User: The target is a ferroxidase from Agaricomycetes.

Target sequence: MLSSTLRPLARCTLNSTRRISLRACLPTRTHRTSTNPRLLLPRRTFATPPPQVNESDMTMHEYHAESDQAMEDLMETLEELVDESEESDYEVEYHAGVLTLKVGENGTYVINKQPPNKQIWLSSPKSGPKRYDFHKESGRWRYSRDGQTIDDLLSEELSDIFNQPVVIDVGGL

Starting minibinder: MAELDEALFETYMWLQGGNFKKAKIRFEQARALILEGIETGEIEESYKNFILQQVRILRRYIRENQ

Predicted structure:
């Protein structure tokens, strides 16, 4: 049900990152099994080049189990947080492996699964982009550069944004 | 190559989060790394066209959101 045409309404400006992006913007090599409905940008552009392959001993089945659980826990916690905040321009949605949390003037968090790398990727408006790996010994998703968990980072940043203690707990032993 | 991969990753994720100012800054850093890698030969010919295509698409998105 792709809409027919651009609507030059005011939303068009707000939707410049949405999926009204023209089909003609994609390179011609789009061959099926295309994956996701959520098209903020052409999808193949910046998924990494060849995967930076890790020797994770995690199977793809285990990756999906752990990452799906983490995303569901995040969505559940963030839905409650947004509902309790009573901020009309805050919202959270989860679609096709991509979670988006809009926090008004503070910006937008994007958290998505990245199966080829067996990672979870984050774009934080405060601390920037990060890639997280699952560490079986702790059951946590950790940033490869400093070992900080996504839990701690989000807890710190969202506590500041929501002006109250926020505890994010995704997985864990 | 690891620096280039990180720069492209960060450009993409800044774009995904709607921070076009930071995306543009990181993008220019990626372009510099690409030029250097082409000059030194660190970027293999088999990847060169793919990387340049990624740059072109990234630049378009940054321009459209400025």
């Amino acid at each position: 049900m792709l809409s027919s045409t651009l609507r030059p309404l005011a939303r068009c400006t707000l939707n410049s990152t949405r999926r009204i992006s023209l089909r003609a913007c994609l390179p011609t090599r789009t061959h099926r099994t295309s994956t996701n409905p959520r098209l903020l940008l052409p999808r193949r552009t910046f998924a990494t080049p060849p995967p930076q392959v890790n020797e994770s001993d995690m199977t793809m089945h285990e990756y999906h189990a752990e990452s799906d659980q983490a995303m569901e826990d995040l969505m559940e916690t963030l839905e409650e947080l947004v509902d309790e905040s009573e901020e009309s321009d805050y919202e959270v949605e989860y679609h096709a492996g991509v979670l988006t949390l809009k926090v008004g003037e503070n910006g937008t968090y994007v958290i998505n699964k990245q199966p080829p790398n067996k990672q979870i990727w984050l774009s934080s408006p405060k601390s920037g982009p990060k890639r997280y790996d699952f560490h079986k010994e702790s059951g946590r998703w950790r940033y490869s550069r400093d070992g900080q968990t996504i839990d701690d980072l989000l807890s710190e940043e969202l506590s500041d944004i929501f002006n109250q203690p926020v505890v994010i707990d995704v997985g864990g032993l | 190559m690891a620096e280039l991969d990180e720069a492209l990753f960060e450009t993409y994720m800044w774009l995904q989060g709607g921070n076009f100012k930071k995306a543009k800054i990181r993008f220019e850093q990626a372009r510099a790394l690409i030029l250097e890698g082409i000059e030194t030969g660190e970027i293999e010919e088999s990847y060169k066209n793919f990387i340049l295509q990624q740059v072109r698409i990234l630049r378009r998105y940054i321009r459209e959101n400025q």

Reply: All structures and outcomes here are computed predictions, untested by experiment.

User: What does Ala32→Pro + Ser46→Val do to the binder?

Reply: It is predicted to improve binding and becomes the running best, so both swaps carry forward. Position 32 in helix 2 and position 46 in helix 3 make no lasting target contact before or after, so direct contacts don't explain the gain. The binder does shift: its Glu6 adds a salt bridge to target Arg145, while its Tyr12, Leu15 and Tyr61 leave target Leu41.

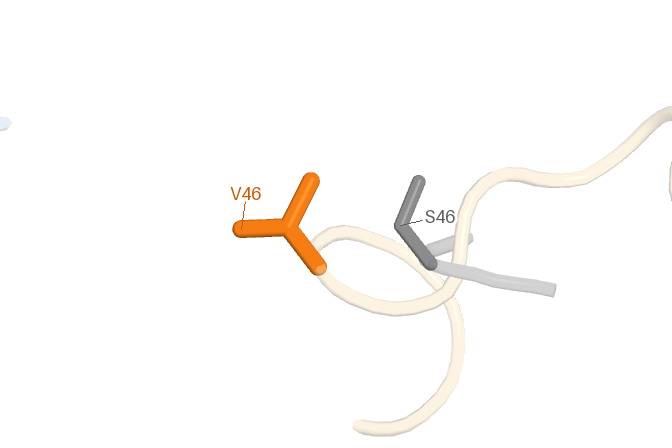
Binder Ser46→Val, old side chain gray and new one orange, with no target residue (otherwise blue) near enough to draw. In every panel, a dashed line is a polar contact in that particular model; a bond that most other predictions lack is treated as absent in the text.

User: What about Trp14→Tyr + Ile51→Thr?

Reply: This variant is predicted to bind more weakly than the running best. In helix 1, tyrosine still lies against target Gly128 and Pro129, as tryptophan does, though the pose shifts. Binder loop position 51 has no stable contact with either side chain. The smaller ring may cover that target loop less well, but the two swaps aren't separated here.

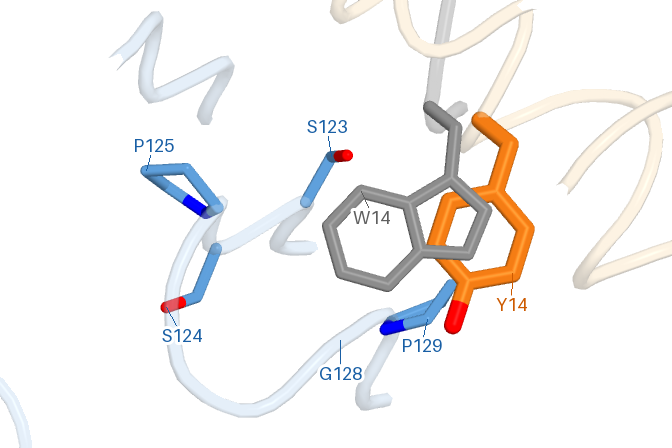
Binder Trp14→Tyr beside target Ser123, Pro125, Gly128 and Pro129.

User: How does Glu6→Lys + Leu15→Tyr fare?

Reply: It is a predicted loss, and the binder can't be placed reliably. Both sites are in helix 1, where Glu6 forms salt bridges with target Arg131 and Arg145, and Leu15 has no regular partner. Lysine would put a positive charge beside two arginines, making repulsion a plausible cause.

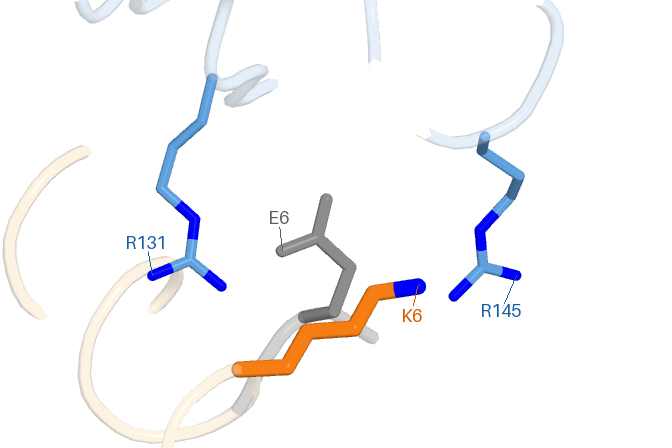
Binder Glu6→Lys with target Arg131 and Arg145.

User: And Tyr12→Val + Trp14→Tyr?

Reply: The pair is predicted to be strongly deleterious. In the running best, Tyr12 rests against target Thr48 and Trp121, and Trp14 covers target Gly128 and Pro129. With both helix 1 aromatics made smaller, no dependable pose emerges. Valine probably lacks the reach of tyrosine, and its branched shape is also less suited to a helix.

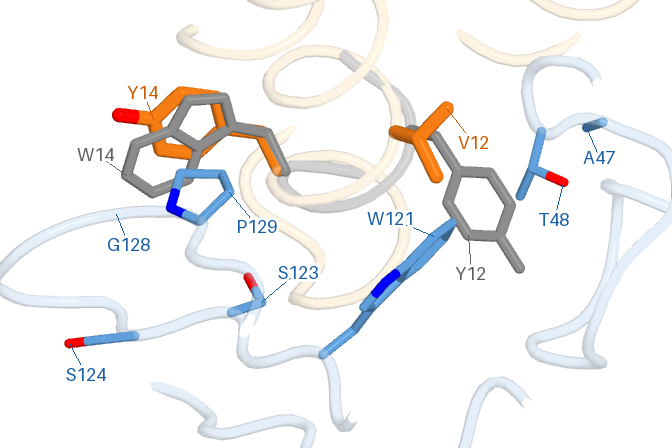
Binder Tyr12→Val + Trp14→Tyr overlaid on the earlier pose, near target Thr48, Trp121, Gly128 and Pro129.

User: What happens with Leu8→Val + Leu15→Lys?

Reply: That is predicted to be neutral, so the running best stays. The binder moves somewhat, but neither helix 1 position holds onto the target before or after. This may be why a shorter side chain and a new charge are tolerated.

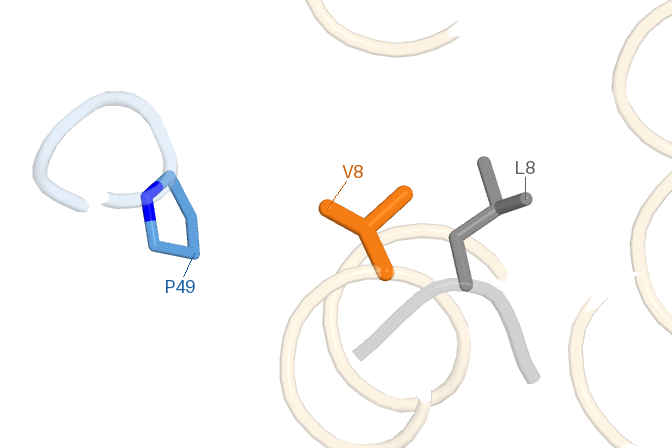
Binder Leu8→Val near target Pro49.

User: What is the result for Glu6→Tyr + Tyr47→His?

Reply: It is predicted to impair binding. Binder Tyr6 lies against target Arg131 and Arg145 but can't form glutamate's salt bridges, and position 47 in helix 3 stays unengaged. In the shifted pose, binder Phe50 meets target Ala47 and binder Tyr61 meets target Leu41, without offsetting the loss. This suggests that the arginines favor a negative charge over surface contact alone.

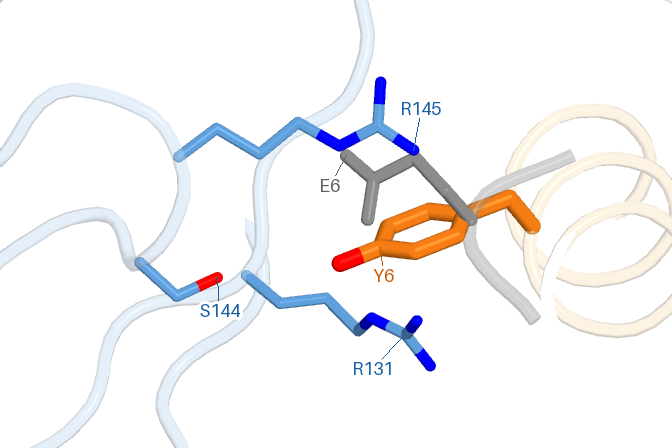
Binder Glu6→Tyr with target Arg131, Ser144 and Arg145.

User: How about Phe50→Ile + Gln54→Val?

Reply: Predicted binding is about the same, and neither swap is kept. Binder Phe50, in a loop, sits against target Pro50. Gln54, in helix 4, contacts target Ala47 and hydrogen-bonds to the backbone of target Thr48. The replacements give up these contacts as the pose shifts, so this stretch of the target seems to contribute little.

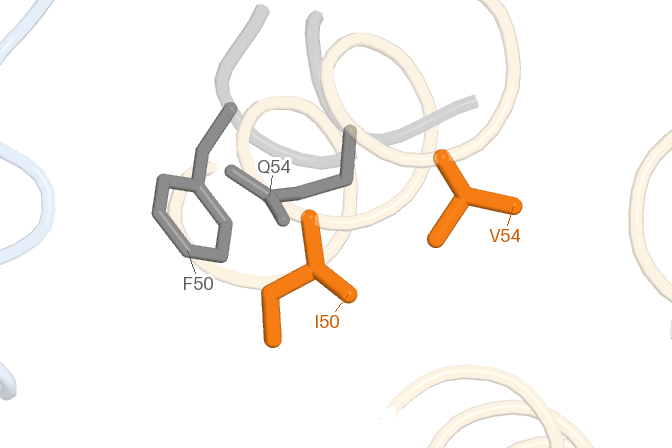
Binder Phe50→Ile + Gln54→Val, with the old binder overlaid on the new pose and no target residue near enough to draw.

User: What does Met13→His + Ile57→Met do?

Reply: It gives a large predicted loss, leaving the binder's placement uncertain. Met13, in helix 1, nestles among target Trp121, Leu122, Ser123 and Pro129 and makes a backbone hydrogen bond to Ser123. Ile57, in helix 4, only grazes target Phe46. Position 13 is thus the likelier cause: a rigid, polar ring may fit poorly where a flexible, nonpolar chain sits.

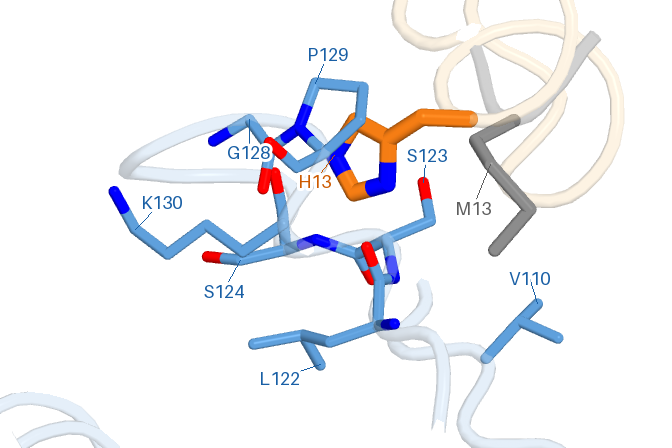
Binder Met13→His overlaid on the earlier pose, among target Val110, Leu122, Ser123 and Pro129.

User: And Glu10→Phe + Met13→Phe?

Reply: This variant is predicted to bind far more weakly, with no trustworthy pose. It replaces Glu10, which leans on target Pro129 from helix 1, along with Met13 and its fit against the target's Trp121 to Ser123 strand. Phenylalanine is nonpolar like methionine, so shape may matter at position 13, though losing Glu10 could also contribute.

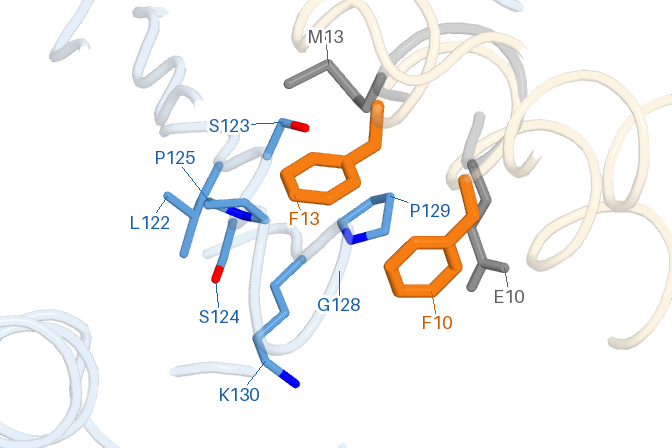
Binder Glu10→Phe + Met13→Phe overlaid on the earlier pose, by target Leu122, Ser123, Pro125 and Pro129.

User: What comes of Trp14→Met + Gln16→Ile?

Reply: Together they are predicted to impair binding severely. In helix 1 of the running best, Trp14 lies over target Gly128 and Pro129, while Gln16 just brushes target Val110. The new contacts can't be read with confidence. Glycine and proline offer a surface suited to a broad aromatic ring, which methionine probably can't replace.

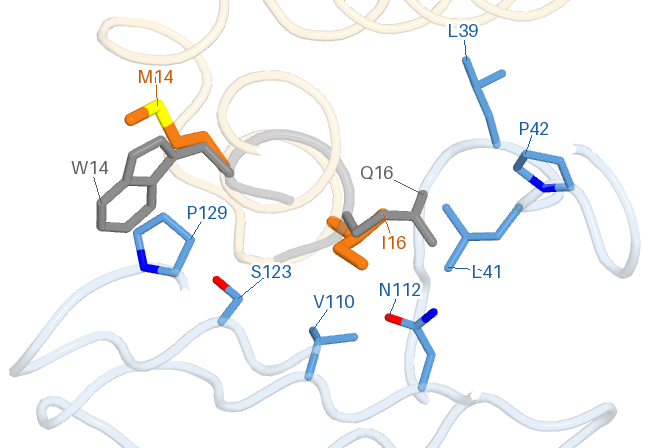
Binder Trp14→Met + Gln16→Ile with target Val110, Asn112, Ser123 and Pro129.

User: How does Tyr12→Gln + Phe50→Leu compare?

Reply: It is predicted to be deleterious. Where binder Tyr12 presses against target Thr48 and Trp121, glutamine only skims Trp121, and binder Leu50 loses the contact with target Pro50. The shifted pose brings binder Asp5 against target Ala47. Since the earlier variant lacking Phe50 is neutral, the missing ring at position 12 is the more likely cause.

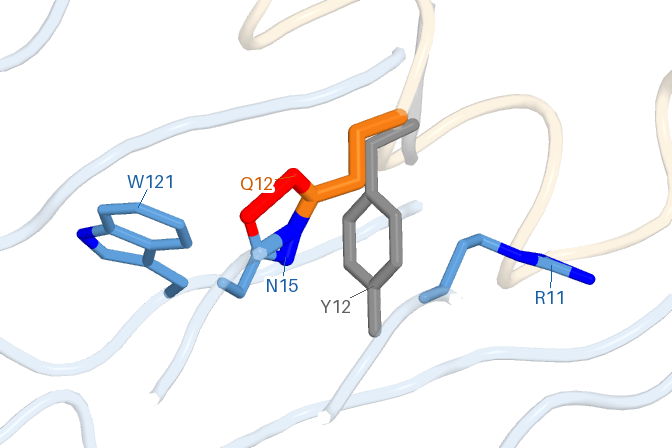
Binder Tyr12→Gln, with the old binder overlaid on the new pose, near target Arg11, Asn15 and Trp121.

User: What about Tyr12→Ile + Gln54→Met?

Reply: The result is a predicted loss, with no clear binding arrangement. Isoleucine removes the ring that meets target Thr48 and Trp121, and methionine can't reproduce Gln54's hydrogen bond to the target backbone. Gln54 is also replaced in a neutral variant, which points to position 12, where being nonpolar doesn't appear to be enough.

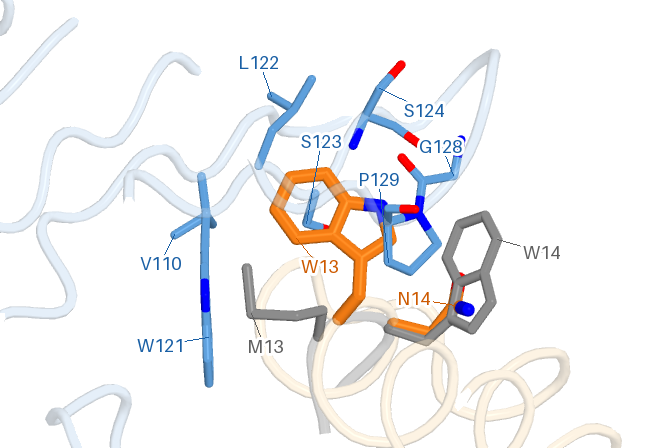
Binder Tyr12→Ile + Gln54→Met with target Phe46, Ala47, Thr48 and Trp121.

User: And Met13→Trp + Trp14→Asn?

Reply: Binding is predicted to be much weaker, and the pose is unresolved. Binder Met13 and Trp14 together cover the target's Trp121 to Ser123 strand and its Gly128 and Pro129 loop. Tryptophan may be too bulky for methionine's place, while the small, polar asparagine would leave the loop less covered. Either could account for the loss.

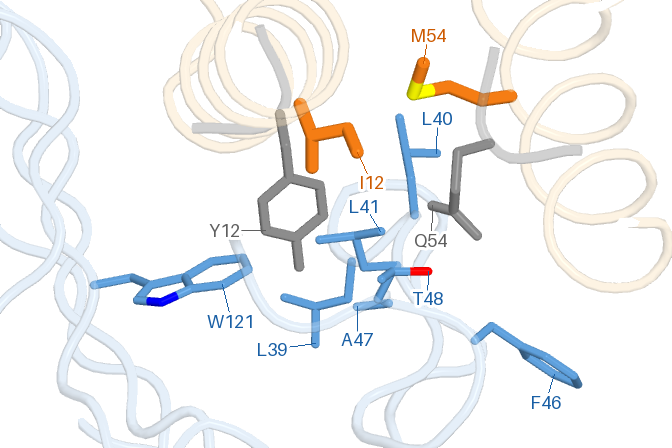
Binder Met13→Trp + Trp14→Asn overlaid on the earlier pose, by target Trp121, Ser123, Gly128 and Pro129.

User: What does Asp5→Gly + Tyr12→Glu do?

Reply: It is predicted to be highly deleterious, and the binder finds no convincing position. Glycine removes Asp5's salt bridge to target Arg131 and may loosen helix 1. Glutamate puts a charge where tyrosine's ring meets target Thr48 and Trp121. Both are plausible costs, and their shares are unknown.

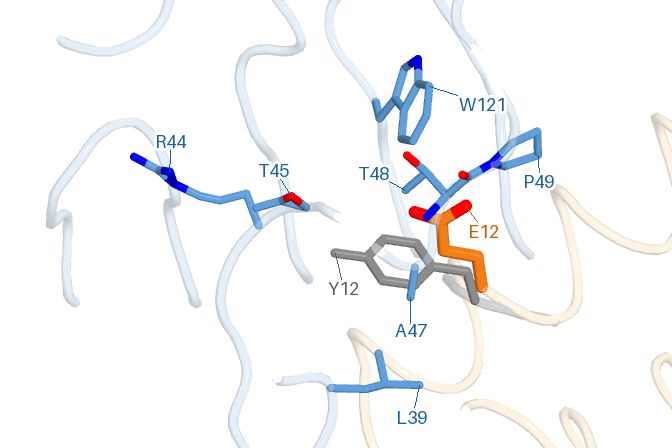
Binder Tyr12→Glu overlaid on the earlier pose, near target Ala47, Thr48, Pro49 and Trp121.

User: How about Phe9→His + Ile57→Met?

Reply: A large predicted loss follows, with the docking too uncertain to interpret. Phe9, in helix 1, fits against target Trp121, Pro129, Lys130 and Arg131, whereas binder Ile57 hardly reaches target Phe46. Histidine is smaller and more polar, so it probably fills Phe9's site poorly. However, both variants containing Ile57→Met fare badly, so that swap can't be cleared.

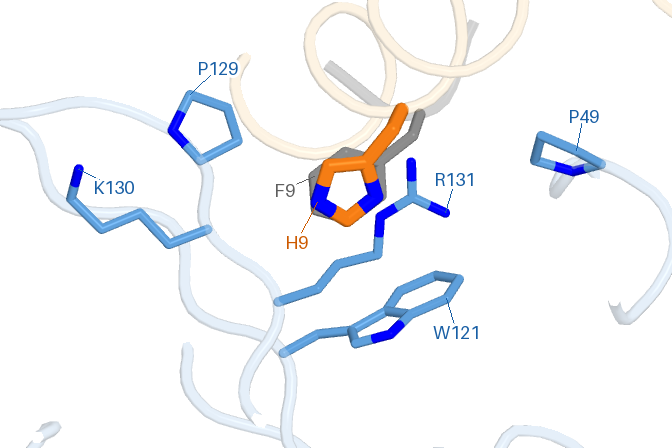
Binder Phe9→His overlaid on the earlier pose, among target Trp121, Pro129, Lys130 and Arg131.

User: What happens with Trp14→Tyr + Gly17→Gln?

Reply: This is predicted to impair binding greatly, and no reliable pose remains. Besides shrinking the ring over target Gly128 and Pro129, it adds a side chain at Gly17, where helix 1 lightly touches target Thr108, Val110 and Ser123. There may be too little room for glutamine at that close approach.

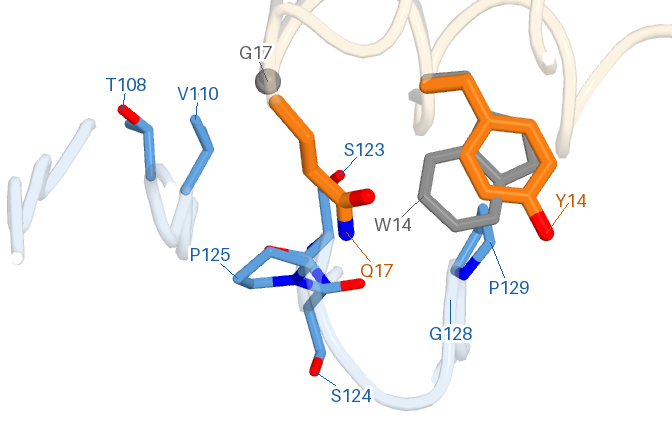
Binder Trp14→Tyr + Gly17→Gln overlaid on the earlier pose, by target Thr108, Val110, Ser123 and Pro129.

User: And Asp5→Asn + Met13→Phe?

Reply: The variant is predicted to bind much more weakly, without a well-defined placement. Asparagine lacks the charge that pairs Asp5 with target Arg131, and phenylalanine can't flex as Met13 can between target Trp121, Ser123 and Pro129. Every variant with a ring at position 13 shows a large predicted loss, suggesting a shape constraint, although each carries a second swap.

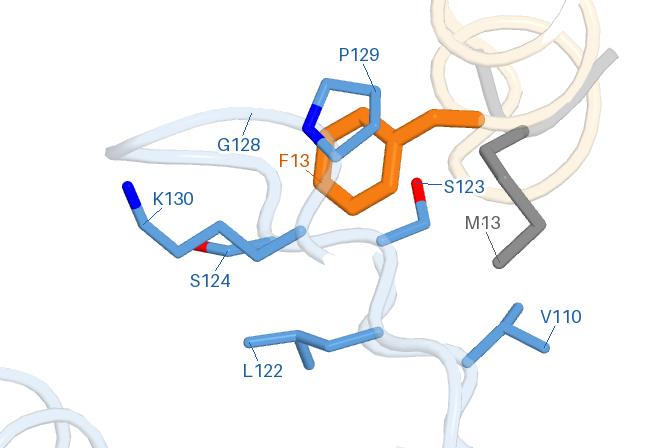
Binder Met13→Phe overlaid on the earlier pose, among target Val110, Leu122, Ser123 and Pro129.

User: What is the outcome of Leu8→Met + Tyr61→Met?

Reply: It is predicted to be neutral and isn't carried forward. Position 8 in helix 1 and position 61 in helix 4 lack a persistent target contact with either side chain, even though the pose shifts. Both appear to lie outside the working interface.

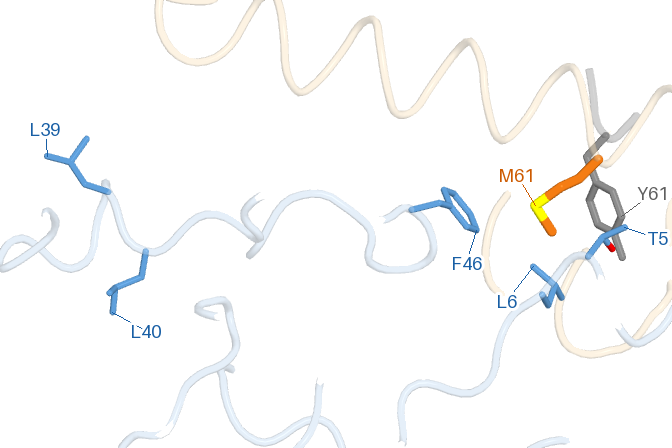
Binder Tyr61→Met near target Leu6, Leu39, Leu40 and Phe46.

User: How does Ile38→Val + Ile51→Thr fare?

Reply: It is predicted to bind far more tightly and becomes the running best. The binder adopts a different pose, in which loop residue Thr51 rests against target Pro116, whereas Ile51 has no lasting contact. Position 38 in helix 2 stays off the interface. Ile51→Thr also appears in a predicted loss alongside Trp14→Tyr, so either that partner masks a benefit or Val38 contributes indirectly. Neither swap can be credited alone.

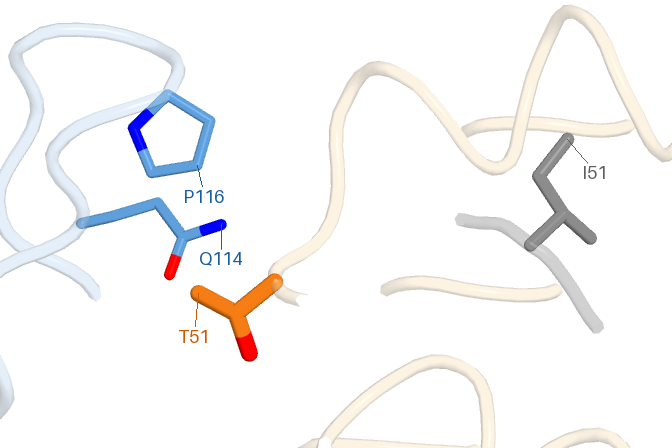
Binder Ile51→Thr, with the old binder overlaid on the new pose, beside target Gln114 and Pro116.

User: Which design is best overall?

Reply: The one carrying Ala32→Pro + Ile38→Val + Ser46→Val + Ile51→Thr, a large predicted gain over the start with a confidently modelled interface.

Final sequence: MAELDEALFETYMWLQGGNFKKAKIRFEQARPLILEGVETGEIEEVYKNFTLQQVRILRRYIRENQ

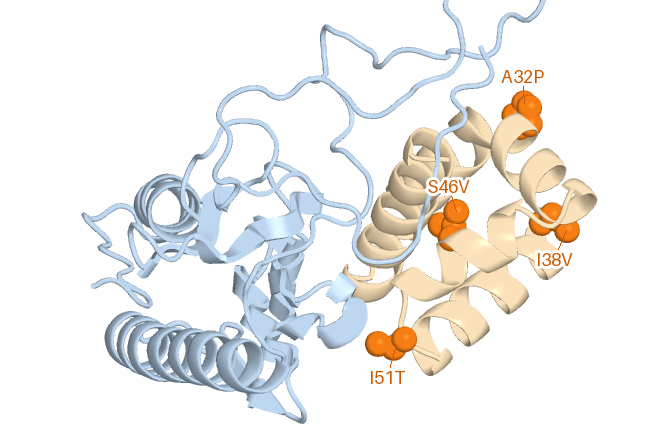
The final complex, with the target pale blue, the binder pale orange and side chains that differ from the start as orange spheres.

User: What does this target want from a binder?

Reply: The predictions favor a helix laid across the target's Trp121 to Ser123 strand and its Gly128 to Arg131 stretch. On the binder, that means a nonpolar ring at Phe9, a flexible nonpolar chain at Met13 and a broad aromatic at Trp14. Acidic Asp5 and Glu6 pair with target Arg131, and Glu6 also with target Arg145. Binder Glu10 and Gln16 lie against target Pro129 and Val110, respectively.

The final pose adds a second patch: binder Phe50 meets target Trp121, Thr51 meets target Pro116, and Asn49 and Gln54 hydrogen-bond with target Gln114. Binder Tyr12 seems important in the earlier pose, but isn't among the final contacts.

The predictions disfavor rings at binder position 13, smaller side chains at 9, 12 or 14, added bulk at 17, and loss of negative charge at 5 or 6, all inferred from paired swaps. They favor keeping helix 1 intact and varying positions outside it, where both predicted gains arise.